Substitutions in a nanobody designed against a Pseudomonas DNA repair protein

The target is a DNA repair protein from Pseudomonas, or possibly one domain of it: MNIENRYTAAREKFFAENPRALTQIESVKPAVIEACGVTVDEYREQQRLVIFAEAARSRGLEIDEFVIRLLAESPEQANEWRLDQHRKIAAALGIDWDEYKQLNRIAG

Starting nanobody, numbered sequentially along the chain: QLQLVESGGGLVQAGGSMRLSCAASGSISGLLMGWHRQAPGKQRELVAAILGGGAYYDDSVKGRFTISRDNTKNTVYLQMNSLKVEDTAVYYCARILGGLLEENYWGQGTQVTVSS

Predicted starting complex, target first:
């Protein structure tokens, strides 16, 4: 599963487990939302993203780690996903993978 | 939890102007923020709301009140012009939307009293 799909799946799982948050987002009157120049659907999607990010922050977690904890089925899968994220960051920064692991104290 | 502190209220003559400020303890970017008011013996009512660059106003204040925000200062403002005695109330700043962790959207408020 690519990382974009993992984020979407994690948000879906989070709101399935926290339905009161959806009810709160939906309690804002459409007239207020539309007067602000956005559609109701755009507003609600944006607020789902905001609340998801707040949920991660309240647990002291970066978004990527929160996604992993919500979705990973084993400690091994969680670790592989963490390493995959590091490899992508190292590549984007142009840093040698072995050097990156040393700088970030990553084993293996 | 986002903390909100209102200021800028006081006594003003009818026809006058006043600017309220709402300082937030954290980022307000992307949040629907608003001003509510509660007159004595009345329910709290939404006066104005802001999301991004767009705003909502209650019909009773359209053309007289302007809501604005400064995301770099995490502050929301309410500019109130052509004030009427009917605008007398305690004004509260709030994030409009209950998040999972937000149980108190209201501060102490700031009193606005408009004298004739």
């Amino acid at each position: 599963m690519n990382i974009e799909n993992r984020y979407t799946a994690a948000r879906e799982k989070f709101f399935a487990e926290n339905p009161r948050a959806l009810t709160q987002i939906e309690s804002v009157k459409p007239a207020v939302i539309e007067a602000c120049g956005v559609t109701v659907d755009e507003y609600r999607e944006q607020q789902r993203l905001v609340i998801f990010a707040e949920a991660a922050r309240s647990r002291g977690l970066e978004i990527d780690e929160f996604v992993i904890r919500l979705l990973a089925e084993s400690p091994e899968q969680a670790n592989e996903w963490r390493l995959d994220q590091h490899r992508k960051i190292a590549a984007a920064l142009g840093i040698d993978w072995d050097e990156y692991k040393q700088l970030n104290r990553i084993a293996g | 939890q986002l903390q909100l502190v209102e200021s800028g209220g006081g006594l003003v003559q009818a026809g006058g102007s006043m600017r309220l400020s709402c300082a937030a303890s954290g980022s307000i970017s992307g949040l629907l923020m608003g001003w509510h008011r509660q007159a004595p013996g009345k329910q709290r009512e939404l006066v104005a709301a802001i999301l991004g660059g767009g705003a909502y106003y209650d019909d009773s204040v359209k053309g007289r009140f302007t809501i604005s925000r400064d995301n770099t200062k995490n502050t929301v403002y309410l500019q109130m012009n052509s004030l009427k005695v009917e605008d007398t109330a305690v004004y509260y700043c709030a994030r409009i939307l209950g998040g999972l962790l937000e149980e108190n959207y209201w501060g102490q408020g700031t009193q606005v009293t408009v004298s004739s």

All structures and outcomes described here are computed predictions, not measurements.

Round 1 takes the starting nanobody as its template, meaning the best design so far, and changes Leu100 to Ile in CDR3. The bottom line is that predicted binding is essentially unaffected. Leucine rests against target Asn18 and isoleucine against target Ala55, apparently an even trade between side chains of equal size. Leu100 stays.

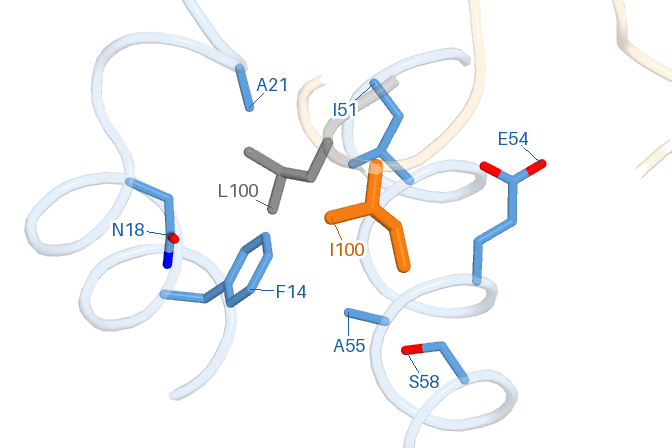
Leu100 to Ile, with the old side chain in gray, the new one in orange, and target residues including Asn18 and Ala55 in blue. Throughout, dashed lines are the polar contacts of just the one model drawn; the text follows the consensus of the predictions, so the two can differ.

Round 2 combines Gly54 to Phe in CDR2 with Gly98 to Phe in CDR3. The computed binding outlook is strongly negative. The glycines graze target Cys36 and Gln24, respectively, and the variant cannot be placed reliably on the target. Aromatic rings may crowd the interface or restrict the loops, though neither substitution is tested alone.

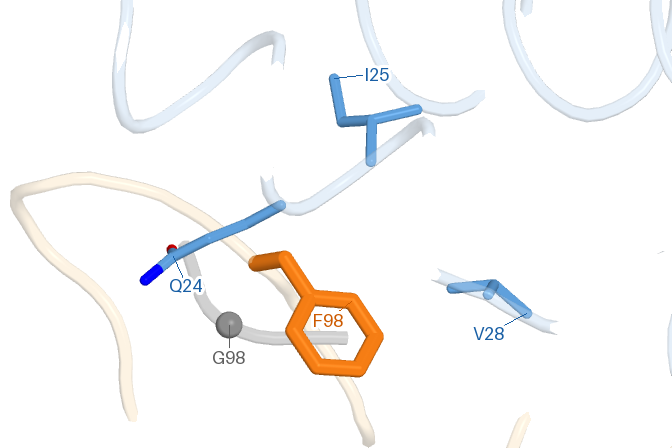
Gly98 to Phe, beside target Gln24, Ile25 and Val28.

Round 3 pairs Gly54 to Ile with Ile96 to Val in CDR3. The predicted effect on binding is unfavorable. Ile54 settles against target Cys36 and Val96 against target Val28, where the old residues make only marginal contact. These closer contacts do not explain the loss.

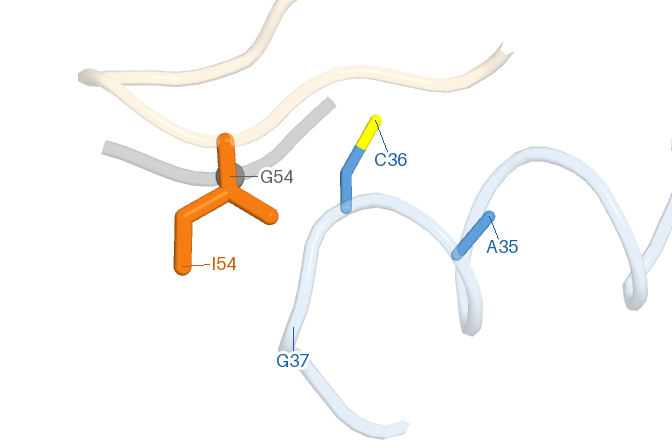
Gly54 to Ile, beside target Ala35, Cys36 and Gly37.

Round 4 changes Arg95 to Asn in CDR3. The variant's modelled grip is looser than the template's. Arg95 forms a salt bridge with target Glu54, whereas the variant has no well-defined binding position. Asparagine is shorter and neutral, so the loss probably reflects the missing reach and positive charge.

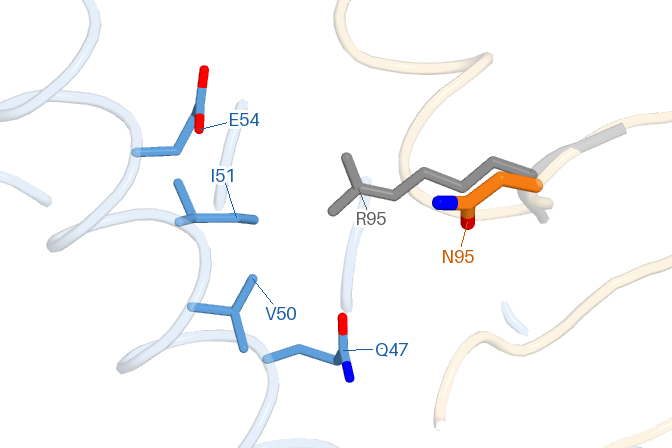
Arg95 to Asn, with target Gln47, Val50, Ile51 and Glu54.

Round 5 introduces Leu31 to Trp in CDR1, Gly54 to Val and Leu100 to Asn. Predicted binding goes down sharply. In the template, Leu31 skims target Val50 and Glu54, Gly54 skims target Cys36, and Leu100 lies against target Asn18. The new complex is too uncertain to show which substitution matters most.

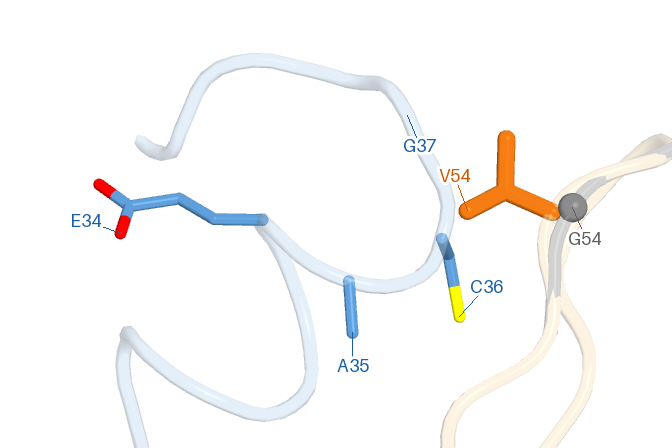
Gly54 to Val near target Ala35 and Cys36, with the variant laid onto the template's pose.

Round 6 tests Leu31 to Trp alone. The result is poorer predicted binding, though less severely so than in round 5. Leucine's light contact with target Val50 and Glu54 gives way to an uncertain pose. The large indole ring may fit badly beside this helix, which also holds the partner of binder Arg95.

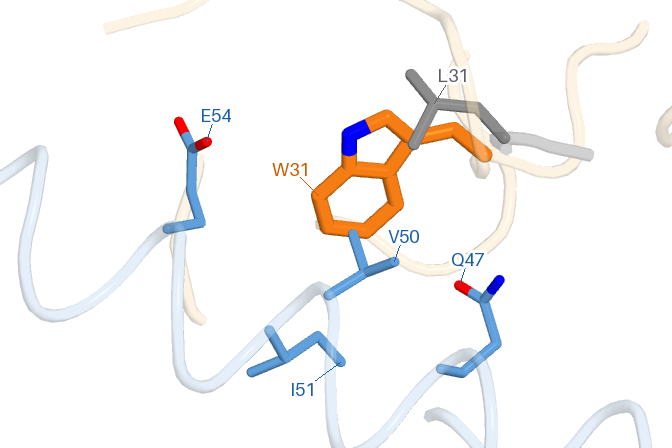
Leu31 to Trp, with target Gln47, Val50, Ile51 and Glu54.

Round 7 changes Ile50 to Tyr and Ala55 to Met, both in CDR2. The modelled outlook for binding is negative. Despite the larger side chains, position 50 still only brushes target Cys36, and position 55 target Ala35 and Cys36. Meanwhile, binder Gly30 loses its backbone hydrogen bond to target Gln47, which may contribute to the decline.

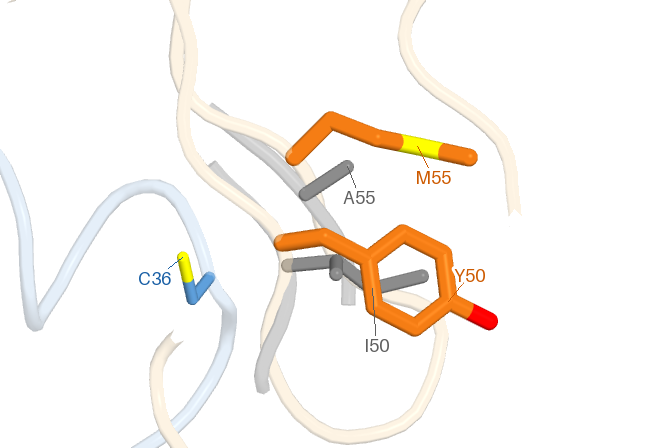
Ala55 to Met and Ile50 to Tyr, with target Cys36.

Round 8 joins Tyr56 to Leu in CDR2 with Gly98 to Asn. The computed effect on binding is highly unfavorable. Tyr56 covers target Val32 and Ala35, Gly98 lies at the edge of target Gln24, and the variant finds no dependable pose. Losing either a broad ring on these small nonpolar residues or a flexible glycine could be responsible.

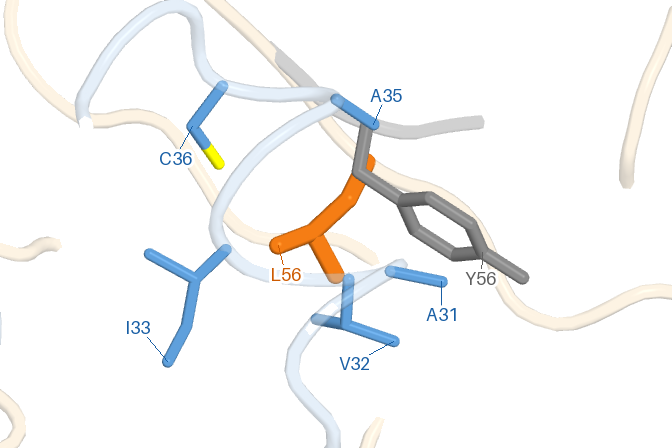
Tyr56 to Leu, facing target Ala31, Val32, Ala35 and Cys36.

Round 9 alters each CDR, with Leu32 to Met, Ile50 to Phe and Leu97 to His. The predicted grip is far looser than before. In the template, Leu32 meets target Tyr43, Ile50 grazes target Cys36, and Leu97 sits against target Gln24 and Ile25. Disturbed nonpolar packing is a plausible cause, but the variant's contacts cannot be assigned.

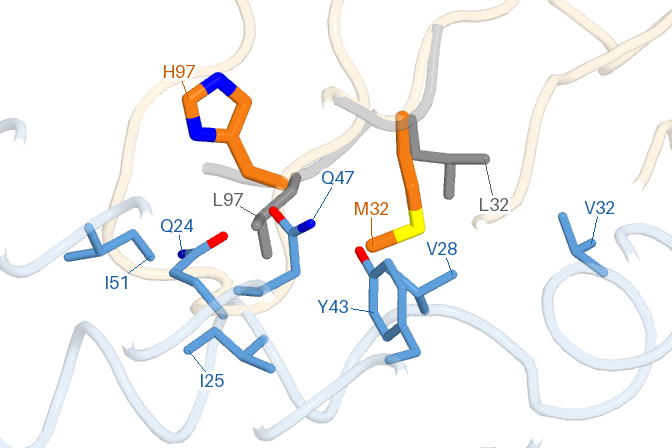
Leu97 to His and Leu32 to Met near target Gln24, Ile25 and Tyr43, with the variant laid onto the template's pose.

Round 10 combines Ala49 to Leu in CDR2, Tyr56 to Arg and Arg95 to Asn. Expected binding falls steeply, and no reliable pose remains. The set adds bulk where Ala49 just reaches target Val32 and Cys36, puts a charge where Tyr56 covers nonpolar surface, and removes the salt bridge to target Glu54. The drop exceeds that of round 4, suggesting that the CDR2 changes add harm.

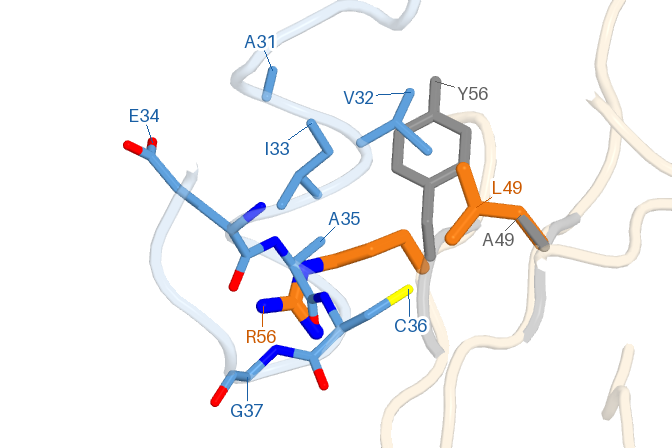
Tyr56 to Arg and Ala49 to Leu near target Val32, Ala35 and Cys36, with the variant laid onto the template's pose.

Round 11 changes only Leu32 to Thr in CDR1. The upshot is much poorer predicted binding. Leucine presses against the ring of target Tyr43, whereas the threonine variant cannot be positioned with confidence. A shorter, more polar side chain probably fails to fill this hydrophobic site.

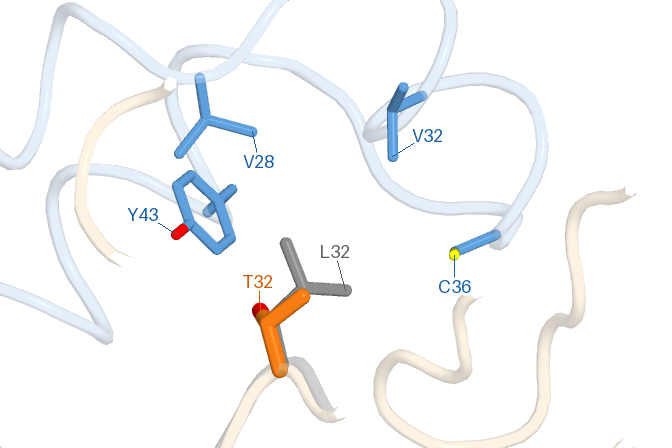
Leu32 to Thr near target Val28, Val32 and Tyr43, with the variant laid onto the template's pose.

Round 12 pairs Leu31 to Tyr with Tyr56 to Asn. The predicted binding outlook is very poor. Leu31 lightly meets target Val50 and Glu54, and Tyr56 lies across target Val32 and Ala35, but the new contacts are unresolved. The result fits a cost for aromatic bulk at position 31, for losing it at position 56, or both.

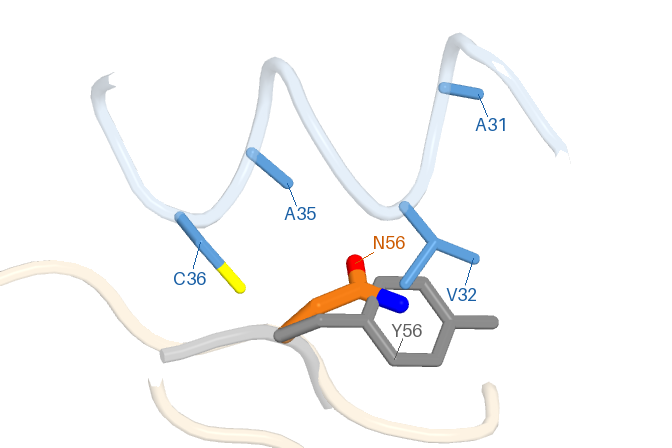
Tyr56 to Asn, with target Ala31, Val32, Ala35 and Cys36.

Round 13 introduces Gly54 to Arg, Arg95 to Tyr and Gly98 to Asp. The modelled effect on binding is severely unfavorable, with no trustworthy pose. Charged residues replace glycines that skirt target Cys36 and Gln24, and tyrosine cannot reproduce the salt bridge to target Glu54. Any of these could contribute.

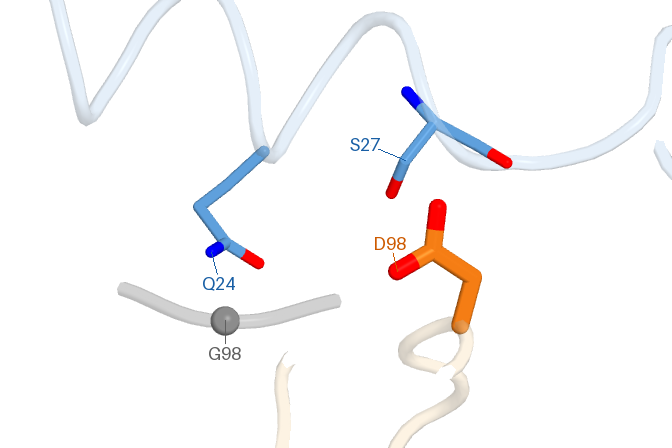
Gly98 to Asp near target Gln24 and Ser27, with the variant laid onto the template's pose.

Round 14 changes Ala55 to Thr and, in CDR3, Gly99 to Ala and Leu101 to Gly. The computed grip is about as tight as before. Position 55 stays marginal, and position 101 loses a faint contact with target Ser58. Where Gly99 grazes target Ile51, Ala99 rests on target Ser27 and hydrogen-bonds to it through the backbone. Binder Glu103 gains packing against target Gln24, but binder Gly30 loses its bond to target Gln47. Gains and losses seem to cancel, and the starting nanobody remains the template.

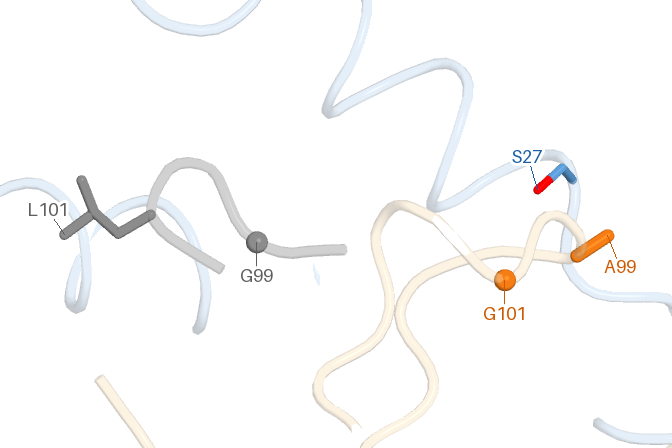
Gly99 to Ala and Leu101 to Gly with target Ser27, the old binder laid onto the new pose.

Round 15 combines Gly30 to Leu in CDR1, Gly99 to Val and Leu100 to Ser. Predicted binding goes up. Leu30 keeps the backbone hydrogen bond to target Gln47 and adds nonpolar contact with target Val50. Val99 leaves target Ile51 for packing and a backbone hydrogen bond at target Ser27, while Ser100 gives up target Asn18 and has no steady partner. Binder Glu103 again meets target Gln24. Similar CDR3 contacts bring no net gain in round 14, so Leu30 is a plausible contributor, although it is not isolated. This variant becomes the template.

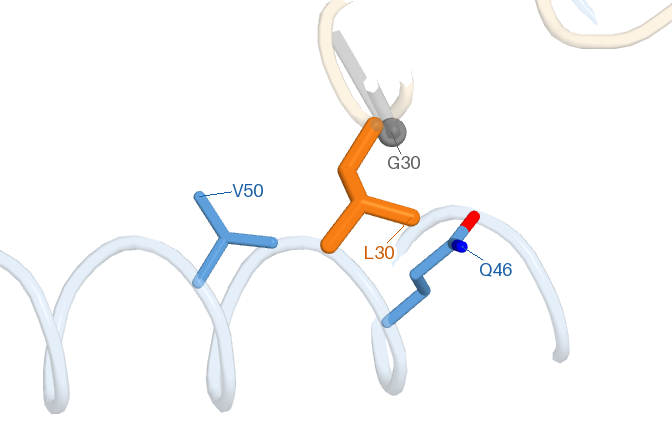
Gly30 to Leu, beside target Gln46 and Val50.

Round 16 changes Tyr56 to Trp and, in CDR3, Glu103 to Leu. On balance, predicted binding is little affected. Tryptophan covers target Val32 and Ala35 as tyrosine does. Leu103 lies against target Arg20 and Gln24 but lacks the glutamate's hydrogen bond to the latter. Elsewhere, binder Leu32 reaches target Val28, the Ser100 backbone bonds to target Gln24, and Glu102 forms a salt bridge with target Arg20, while framework Leu46 leaves target Val32. The added contacts yield no clear advantage, and the template is kept.

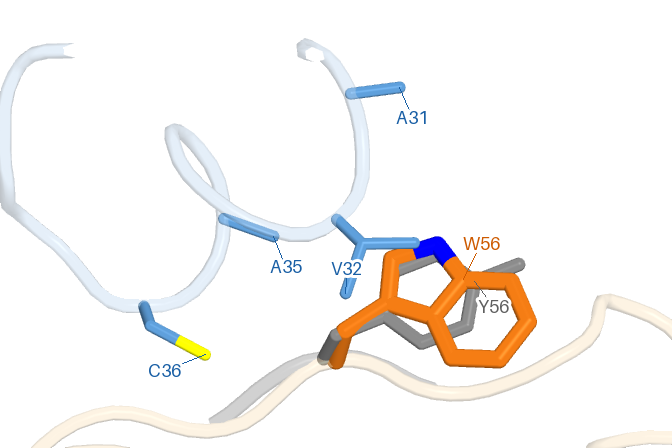
Tyr56 to Trp, facing target Ala31, Val32, Ala35 and Cys36.

Round 17 changes Glu103 to Asp alone. The computed binding outlook is positive. Aspartate retains the hydrogen bond and packing with target Gln24 and adds a salt bridge to target Arg20, although binder Leu46 loses its contact with target Val32. The charge is unchanged, so the shorter side chain probably positions its carboxylate better. Asp103 enters the template.

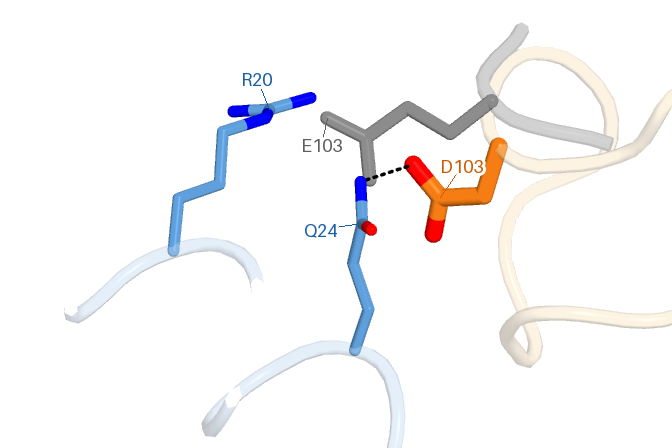
Glu103 to Asp, with target Arg20 and Gln24.

Round 18 pairs Leu51 to Tyr in CDR2 with Val99 to Gly. The modelled grip is tighter than before. Leu51 contacts target Cys36 and Tyr43 in the template, and tyrosine extends this to target Val38. Gly99 gives up packing against target Ser27 but keeps the backbone hydrogen bond. Fuller coverage of the nonpolar patch may explain the gain, as may a less constrained CDR3. Both substitutions are carried forward.

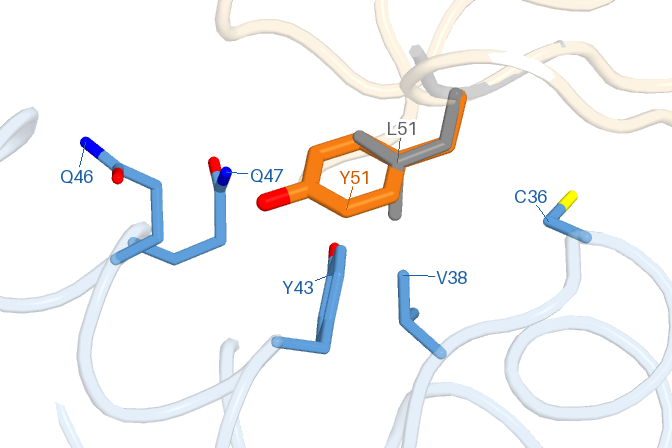
Leu51 to Tyr, among target residues including Cys36, Val38 and Tyr43.

Round 19 introduces Tyr51 to Val, Tyr56 to Asn and Gly99 to Ala. The predicted effect on binding is unfavorable. Val51 keeps target Cys36 and Tyr43 but misses Val38, and Asn56 still meets target Val32 and Ala35, now with a small polar group. Ala99 adds packing to its bond with target Ser27, and binder Leu30 and Leu32 reach target Gln46 and Val28, respectively. These additions apparently cannot offset the lost aromatic rings, and the template stands.

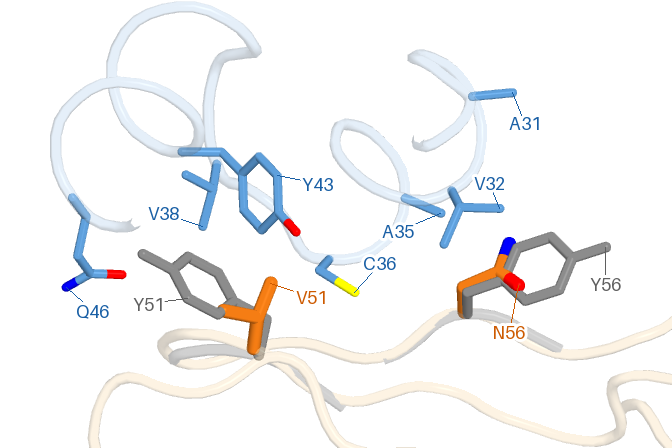
Tyr51 to Val and Tyr56 to Asn, with target Val32, Ala35, Cys36, Val38 and Tyr43.

The best design of the series is the round 18 variant, predicted to bind far better than the start. It carries Gly30 to Leu, Leu51 to Tyr, Leu100 to Ser and Glu103 to Asp.

Its sequence is: QLQLVESGGGLVQAGGSMRLSCAASGSISLLLMGWHRQAPGKQRELVAAIYGGGAYYDDSVKGRFTISRDNTKNTVYLQMNSLKVEDTAVYYCARILGGSLEDNYWGQGTQVTVSS

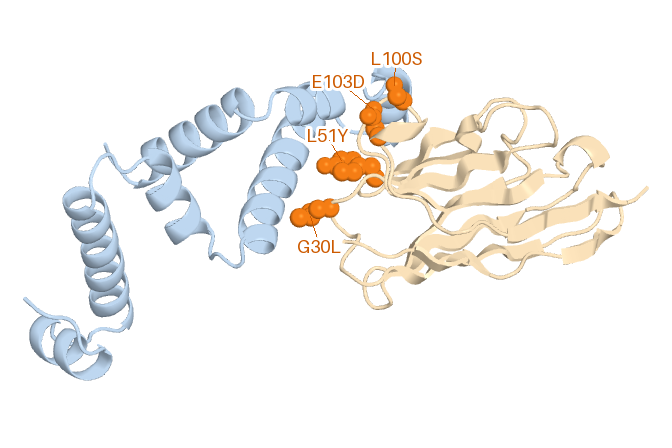
The final complex, with the target in pale blue, the binder in pale orange, and side chains that differ from the start as orange spheres.

Against this largely helical site, the predictions favor nonpolar packing supported by well-placed polar groups. The binder's packing comes from Leu30 on target Val50, Leu32 on target Tyr43, framework Leu46 on target Val32, and Tyr51 across target Cys36, Val38 and Tyr43. An aromatic residue at binder position 56 appears to suit target Val32 and Ala35, with tyrosine retained and tryptophan seemingly tolerated.

The favored polar contacts join binder Arg95 to target Glu54, binder Asp103 to target Gln24, and the binder backbone at positions 30 and 99 to target Gln47 and Ser27. The salt bridge from Asp103 to target Arg20 is less certain, since it is not evident in the final model. Glycine suffices at position 99, and position 100 need not be hydrophobic.

The predictions argue most directly against threonine at binder position 32, asparagine at 95 and tryptophan at 31. Variants that replace Gly54 or Gly98, enlarge Ile50 or remove the ring at position 56 also consistently fare worse, although that evidence comes only from combined substitutions.